Designing a minibinder against a grass glutathione transferase

The target was a glutathione transferase from Poaceae.

Target sequence: MVRCFSKKTASSQKNQRNMSPPVKVLGHLTSAFAHRVEAALRLKGVPYELIREDLSNKSELLLANNPVHKTVPVLLHGDQAICESLVIVEYIDEVFDGPPLLPADPYDRAMVRFWADFMDKLFVPFWMAHWVEGEAQKTLVEEVKQKLALLEAQLKGKRFFGGDTIGYIDIAACVLGPWLSMVEEVTGVVVLDEDEYPALRRWSKEYSSYEALKQCIPDRDQLVAFYTERKENYKMMAKAWLKQ

Starting binder sequence: GADEEFREFLLEALERLADESDEFAELYERYRNNEISPREALVLFFRLFFSLNGFDPPRDQLEAFFRKYLERQER

Folding the sequences together gives this model.
Amino acid sequence: MVRCFSKKTASSQKNQRNMSPPVKVLGHLTSAFAHRVEAALRLKGVPYELIREDLSNKSELLLANNPVHKTVPVLLHGDQAICESLVIVEYIDEVFDGPPLLPADPYDRAMVRFWADFMDKLFVPFWMAHWVEGEAQKTLVEEVKQKLALLEAQLKGKRFFGGDTIGYIDIAACVLGPWLSMVEEVTGVVVLDEDEYPALRRWSKEYSSYEALKQCIPDRDQLVAFYTERKENYKMMAKAWLKQ
Amino acid sequence: GADEEFREFLLEALERLADESDEFAELYERYRNNEISPREALVLFFRLFFSLNGFDPPRDQLEAFFRKYLERQER
Repeated sequence: MVRCFSKKTASSQKNQRNMSPPVKVLGHLTSAFAHRVEAALRLKGVPYELIREDLSNKSELLLANNPVHKTVPVLLHGDQAICESLVIVEYIDEVFDGPPLLPADPYDRAMVRFWADFMDKLFVPFWMAHWVEGEAQKTLVEEVKQKLALLEAQLKGKRFFGGDTIGYIDIAACVLGPWLSMVEEVTGVVVLDEDEYPALRRWSKEYSSYEALKQCIPDRDQLVAFYTERKENYKMMAKAWLKQ
Repeated sequence: GADEEFREFLLEALERLADESDEFAELYERYRNNEISPREALVLFFRLFFSLNGFDPPRDQLEAFFRKYLERQER
């Protein structure tokens, strides 16, 4: 029995296989975590469509593609949805050509993942250090500062955590970049003291002005307006916990 | 008493946020109707708050954080 492949069928399969799946990011202005995904795509030179979600009125698209956590970021790569910002960044590094974000060596990859996880676990205490008040704030700030000292040490002698270029840890730490000056302005709280953390402060400025990332750096005036409008309610809710 | 004052305080705070999103409005209604406790209302509030930043911390992480930094000194 002779198998015959039509040119039309083979051509159709080749076109479908060779067609680059569309890349879309469900994101939001306020999301440092969505920025992680955009930064990874831009460092890889991957074009994408940003779909801005209204997180106060979440779309069916978001709810269908992240039903577990119902938040941004979500990467849509063709028909596949990938959730969790650092999971998405690793996916981007594996799937697309371009400068590596993670090292190839398994031990070095494990260490890079350790510090990225450290940054994820630092986010809640770091962010809340700006919103709580009183004695609880003093205790929280002291513990956050101890963790920031560990990050400062990791940056010693380096332009970026990734060395000469932005890597996986830098992307994980981006809240300390473009969001830093905004949260300090809105709250009047300075946790990342320049005298104590000169390397992190220099890093924050360099990350926030990195040429490849300029188009995904959030508009600072819009961020300030968003959090200023909500400032007193957020402080009140933090204080409410202490009254239990 | 102190419990009544806390309930009124939290109701007022949630009412002001109810116009911010459908999710905050639902949280306010559930708390106003005594469907959830003050602690559950605060946990849900902070999950929504971090969701605006694109982060959804696990409930246990939030409760441990608040217990460690915000409640420890008061009990």

All structures and outcomes described here were predicted by computation, and none was measured in an experiment.

The first candidate carried L14Y, L42R and R75E, which were predicted to hinder binding. In binder helix 3, Leu42 had rested against target Ala240, Trp241 and Gln244, whereas arginine made only a backbone hydrogen bond to Trp241. In helix 1, Tyr14 lost leucine's contact with target Met237, and binder position 75 had no steady contact either way. The binder shifted, and lost nonpolar packing was the likely cost. The starting design remained the running best.

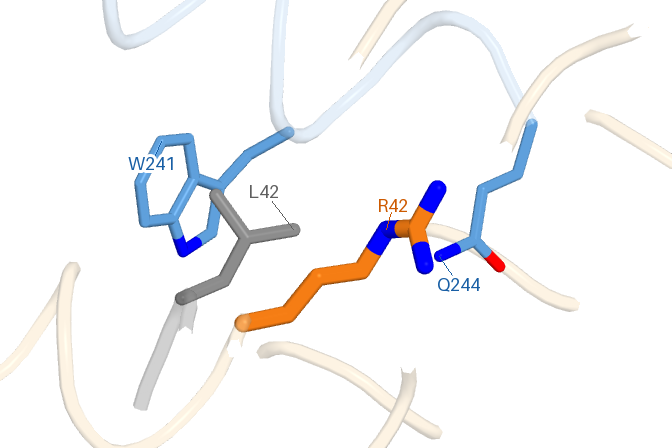
L42R near target Trp241 and Gln244, with the old binder laid onto the new pose, the old side chain gray, the new one orange and target residues blue. Only one of the repeated predictions is pictured each time, with dashes for its possible hydrogen bonds; a bond that most other predictions lack is treated as absent in the text.

Against the running best, F50H and N53L were predicted to make a far poorer binder. In helix 3, Phe50 had sat among target Phe123, Val124, Trp127 and Met128, while Asn53 had hydrogen-bonded to target Tyr227. The variant could not be placed reliably. Putting a polar ring in a greasy patch and removing a hydrogen-bonding side chain could each have contributed.

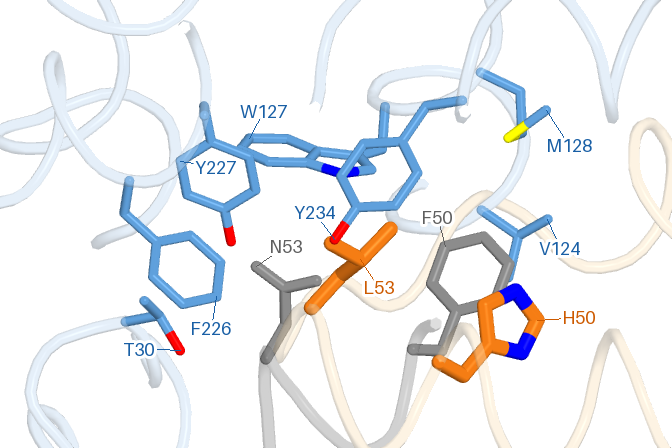
N53L and F50H laid onto the earlier pose, near target Val124, Trp127, Met128 and Tyr227.

Once L42F, F65A and F66E were made, the modelled interaction was undermined. In helix 4, Phe65 had covered target Val124, Pro125, Met128 and Leu140, but alanine only grazed target Gln244. Binder positions 42 and 66 both lost target Trp241, and the binder moved. Stripping two rings from helix 4 probably removed useful hydrophobic surface.

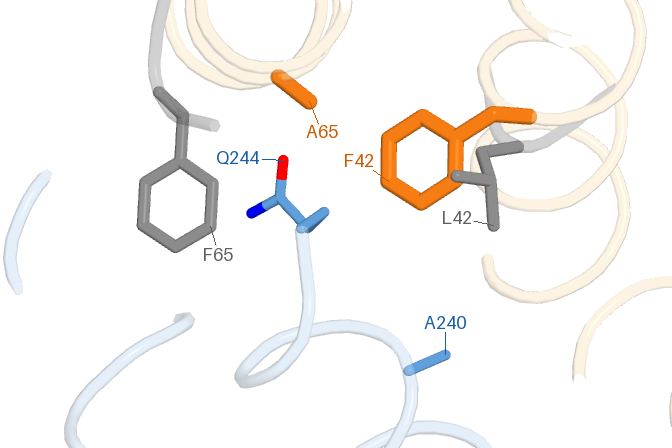
L42F and F65A near target Ala240 and Gln244, with the old binder laid onto the new pose.

With F6L and R16K in helix 1, the binder was expected to grip the target worse. Its Phe6 had reached target Ala240, Lys243 and Gln244, and the smaller leucine kept only Gln244. Binder Lys16 lacked arginine's hydrogen bond to target Asn233 and merely brushed Met236. The pose changed, with both swapped positions less engaged.

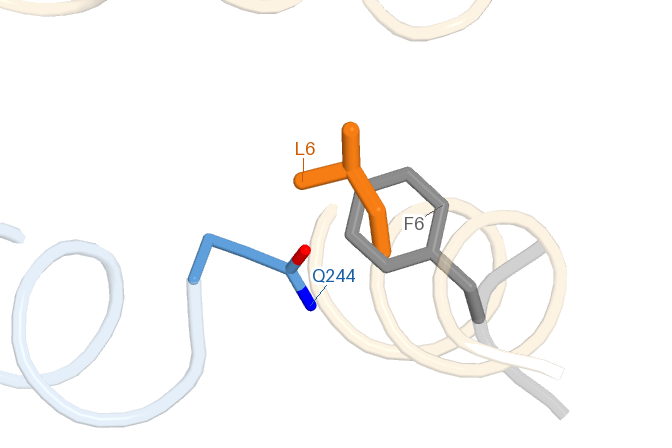
F6L near target Gln244, with the old binder laid onto the new pose.

In predicted binding, the candidate with R39S and F46W was impaired. In helix 3, Phe46 had fitted against target Met128, Met237 and Ala238. Tryptophan met Met237 and Trp241 in an altered pose, while binder Ser39 lost arginine's contact with target Trp241. The larger ring may have fitted poorly between the methionines, though either swap could have been responsible.

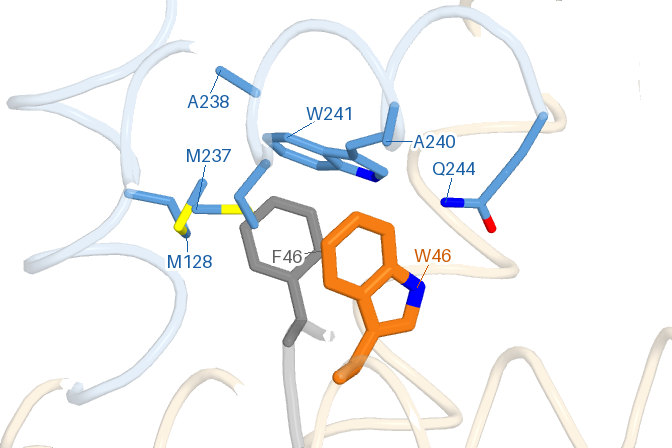
F46W among target Met128, Met237, Ala238 and Trp241.

For this binder, F65Y and F66V were computed to hinder binding. Its Tyr65 kept target Val124 and Pro125 and gained Trp241, but lost Met128 and Leu140 as the binder moved. Binder Val66 found no stable partner. The added hydroxyl may have suited the nonpolar patch poorly.

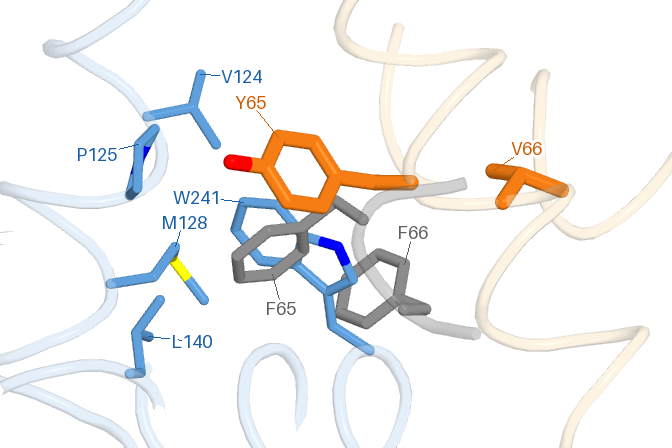
F65Y and F66V near target Val124, Pro125, Met128, Leu140 and Trp241.

Compared with the running best, S51G and K68I were predicted to leave a much poorer binder. Ser51 in helix 3 had hydrogen-bonded to target Lys58 and Thr71, and Lys68 in helix 4 had formed a salt bridge with target Glu143. No trustworthy pose emerged. Glycine has no hydroxyl and tends to loosen helices, and isoleucine cannot pair with a charge, so both were plausible causes.

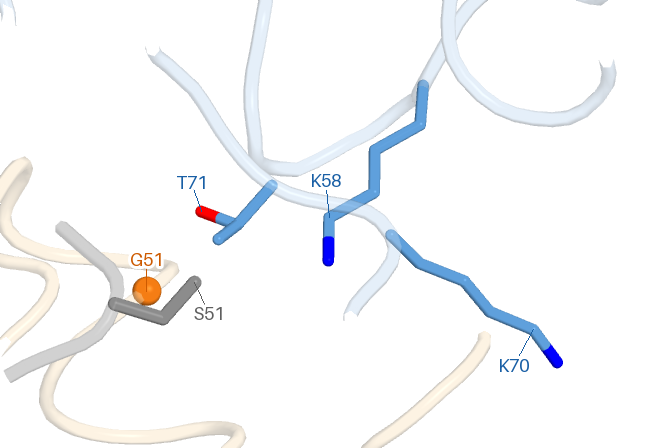
S51G beside target Lys58, Lys70 and Thr71.

Once L17M, F66V and Q73N were made, the predicted interaction was greatly strengthened. In helix 1, the long, flexible Met17 kept leucine's contact with target Asn233 and added Met236. Binder Val66 gave up packing against target Trp241 but made a backbone hydrogen bond to Gln244. In the binder's tail, Asn73 bonded to the backbone of that same residue, where glutamine had held nothing steadily. The binder resettled, bringing its Phe50 against target Met237 as well. No swap could be credited alone, and F66V had already appeared in a losing candidate, suggesting that context mattered. All three were carried forward in the new running best.

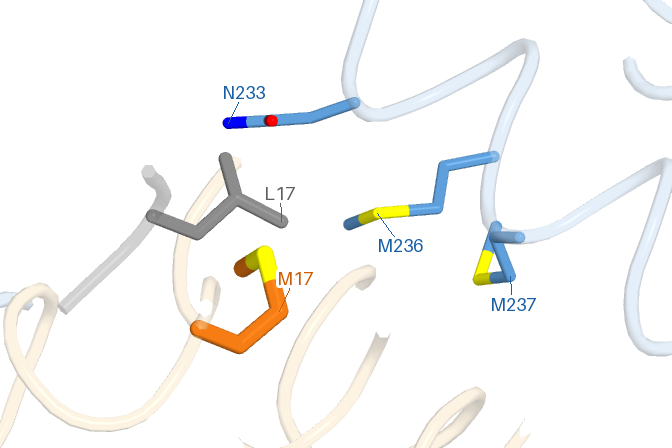
L17M beside target Asn233, Met236 and Met237.

With E23W, G54S and Q61W, the binder was predicted to grip far worse. Glu23 in helix 2 had paired with target Lys58, Gly54 in a binder loop had made a backbone hydrogen bond to target Ser31, and Gln61 in helix 4 had leaned on target Lys121. The variant's placement was uncertain. Loss of the charge pair, crowding by the tryptophans and strain in the loop were all possible reasons.

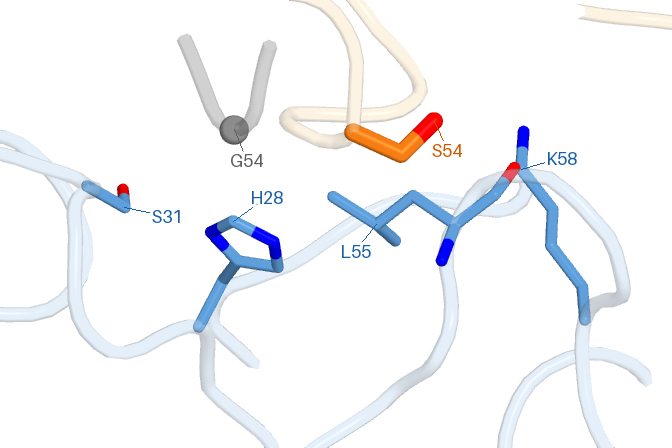
G54S laid onto the earlier pose, near target His28, Ser31, Leu55 and Lys58.

In computed binding, the F9M and L52F candidate was severely impaired. In helix 1, Phe9 had spanned target Met236, Lys239, Ala240 and Lys243. Methionine lost Met236, as did binder Met17. In helix 3, Phe52 traded leucine's contact with target Ser56 for Leu55 and a backbone hydrogen bond to Thr30. Uncovering target Met236 may have mattered, but with gains elsewhere, the contacts did not explain so large a drop.

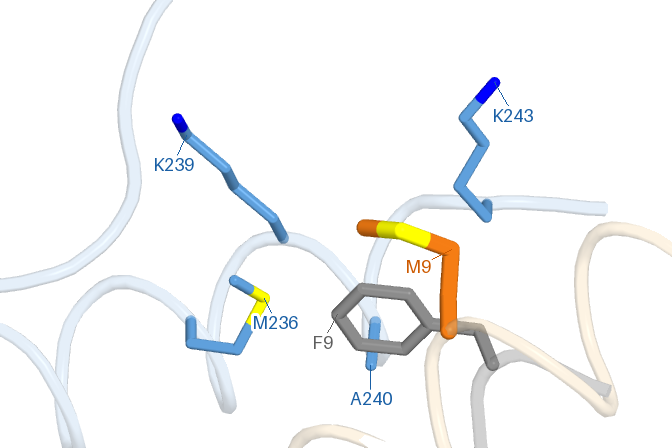
F9M beside target Met236, Lys239, Ala240 and Lys243.

For this binder, R16Y, F50E and R72N were predicted to hinder binding greatly. Its Arg16 had lain against target Met236, and its Arg72 had formed a salt bridge with target Glu143. Its Phe50 had filled the hydrophobic patch around target Trp127, where a carboxylate would be costly to bury. As with histidine at this position, no reliable pose was found, pointing to a need for a nonpolar side chain, although neither swap was tested alone.

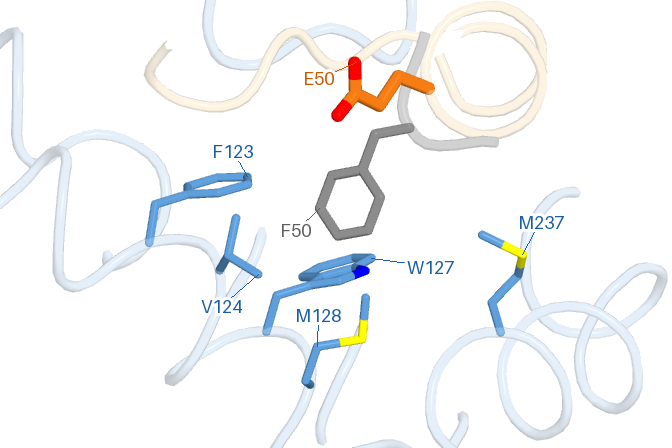
F50E among target Phe123, Val124, Trp127, Met128 and Met237.

Against the running best, S51V and L62W were expected to give a far poorer binder. Its Ser51 had hydrogen-bonded to target Lys58 and Thr71, which valine, lacking a hydroxyl, only skimmed. In helix 4, Trp62 lost leucine's contact with target Val124. Binder Leu42 and Phe46 also lost packing, so the disturbance seemed to spread along helix 3.

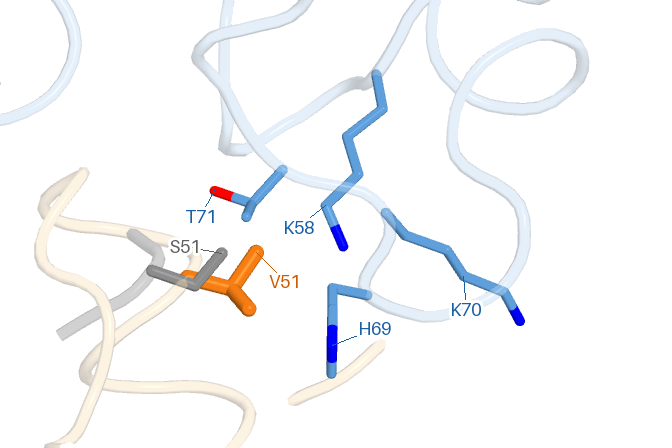
S51V near target Lys58, His69, Lys70 and Thr71.

Once L42A and L52V were made, the modelled interaction was badly undermined. Binder Ala42 held none of leucine's contacts with target Ala240, Trp241 and Gln244. Binder Val52 left target Ser56 and only brushed Leu55 and Phe226. The shorter side chains probably could not reach far enough from helix 3.

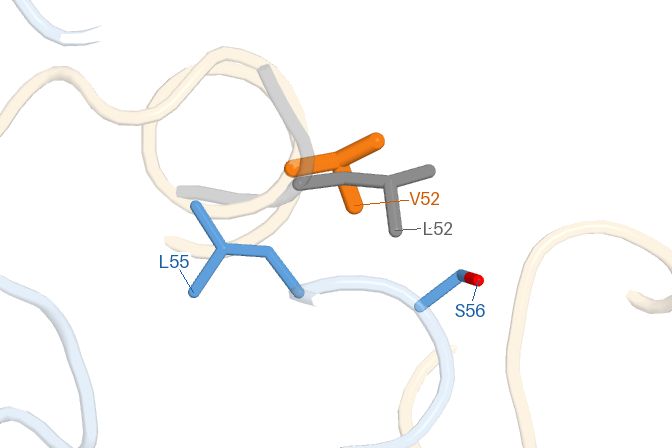
L52V beside target Leu55 and Ser56.

With F9Y and N53D, the binder was predicted to grip the target better. Its Tyr9 kept all of phenylalanine's partners, including target Met236. At the end of helix 3, Asn53 had only rested against target Phe226 and Tyr234. Aspartate kept those contacts and added hydrogen bonds to target Tyr227 and Tyr234, plus a backbone hydrogen bond to Thr30, though binder Ser51 lost its bond to target Thr71. A carboxylate accepts hydrogen bonds well from tyrosine hydroxyls, which offered a plausible reason, but the swaps were not separated. Both were carried forward in the new running best.

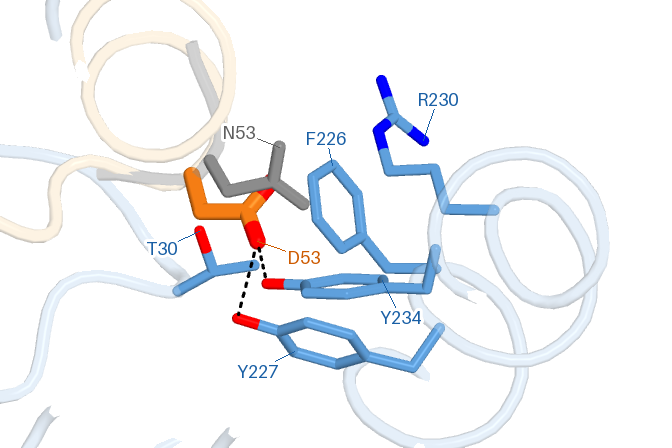
N53D among target Thr30, Phe226, Tyr227, Arg230 and Tyr234.

In predicted binding, the candidate with A2R, F46Y and L70A was impaired. In helix 1, Arg2 reached target Gln244, where alanine had only grazed Lys243. In helix 4, Ala70 kept little of leucine's contact with target Gln244. Binder Tyr46 retained its packing and added hydrogen bonds to the backbone of target Met237 and Trp241. These gains were perhaps outweighed by packing lost at binder Leu42, Phe50 and Phe55.

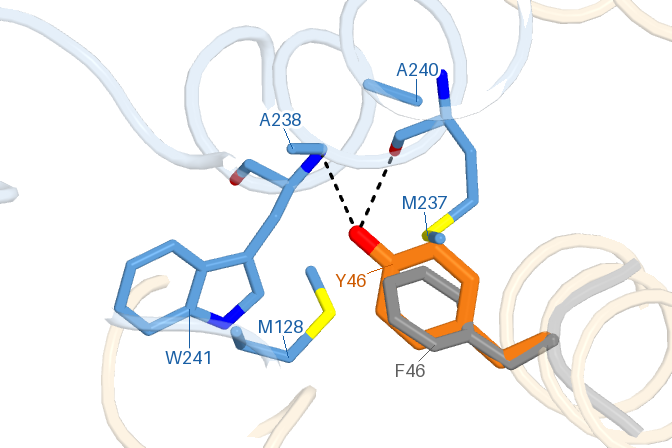
F46Y among target Met128, Met237, Ala238, Ala240 and Trp241.

For this binder, F46Y and L70A without A2R were computed to hinder binding, so the drop did not require the arginine. Binder Tyr46 bonded to the backbone of target Met237, and binder Ala70 still met target Gln244. Again, binder Leu42 lost target Trp241 and binder Phe55 lost target Tyr227. The hydroxyl may have disturbed the surrounding fit, but L70A could not be excluded as the cause.

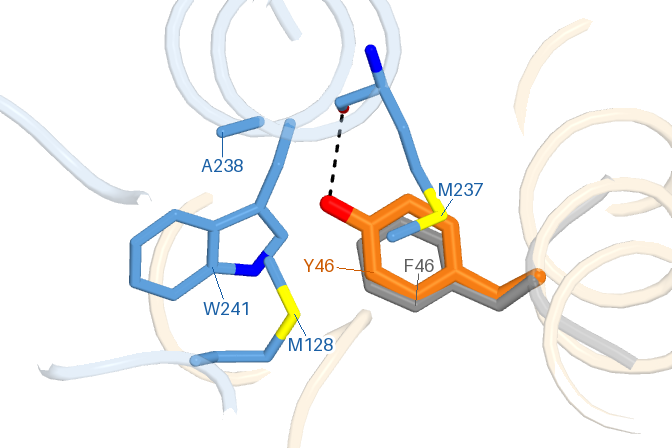
F46Y among target Met128, Met237, Ala238 and Trp241.

The best design overall carried L17M, F66V, Q73N, F9Y and N53D. It was predicted to bind far better than the start, with a confidently modelled interface.

Final binder sequence: GADEEFREYLLEALERMADESDEFAELYERYRNNEISPREALVLFFRLFFSLDGFDPPRDQLEAFVRKYLERNER

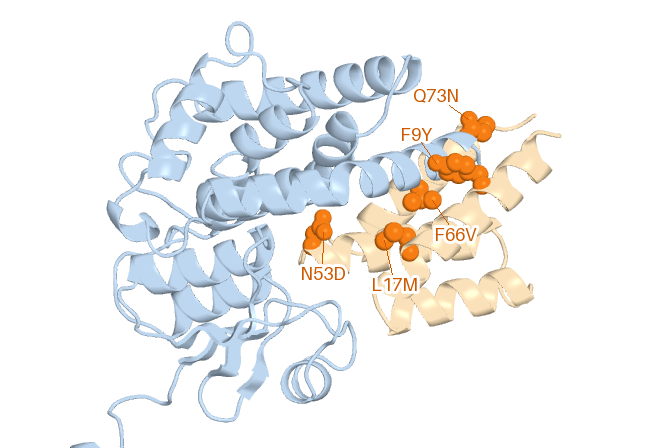
The whole final complex, with the target pale blue, the binder pale orange and side chains that differ from the start as orange spheres.

Because swaps always came in groups, the preferences at single positions remained inferences. The predictions favored a hydrophobic center, with binder Phe46, Phe50 and Phe65 covering the target surface around Val124, Trp127, Met128 and Met237, and binder Leu42 against target Ala240 and Trp241. In helix 1 they favored aromatic rings at positions 6 and 9 and methionine at 17, lying along the target from Asn233 to Gln244. Binder Val66 and Asn73 were favored alongside Met17.

Around that center, the predictions favored matched polar partners: binder Asp53 for target Tyr227 and Tyr234, binder Ser51 and Glu23 for target Lys58, and binder Lys68 and Arg72 for target Glu143. They also favored keeping binder Leu52 and Gly54. The binder changes they suggested avoiding were polar or charged residues at 50, larger or hydroxyl-bearing rings at 46, alanine or tyrosine at 65, shrinking or enlarging the leucines at 42 and 52, and removing side chains that supplied those hydrogen bonds and salt bridges.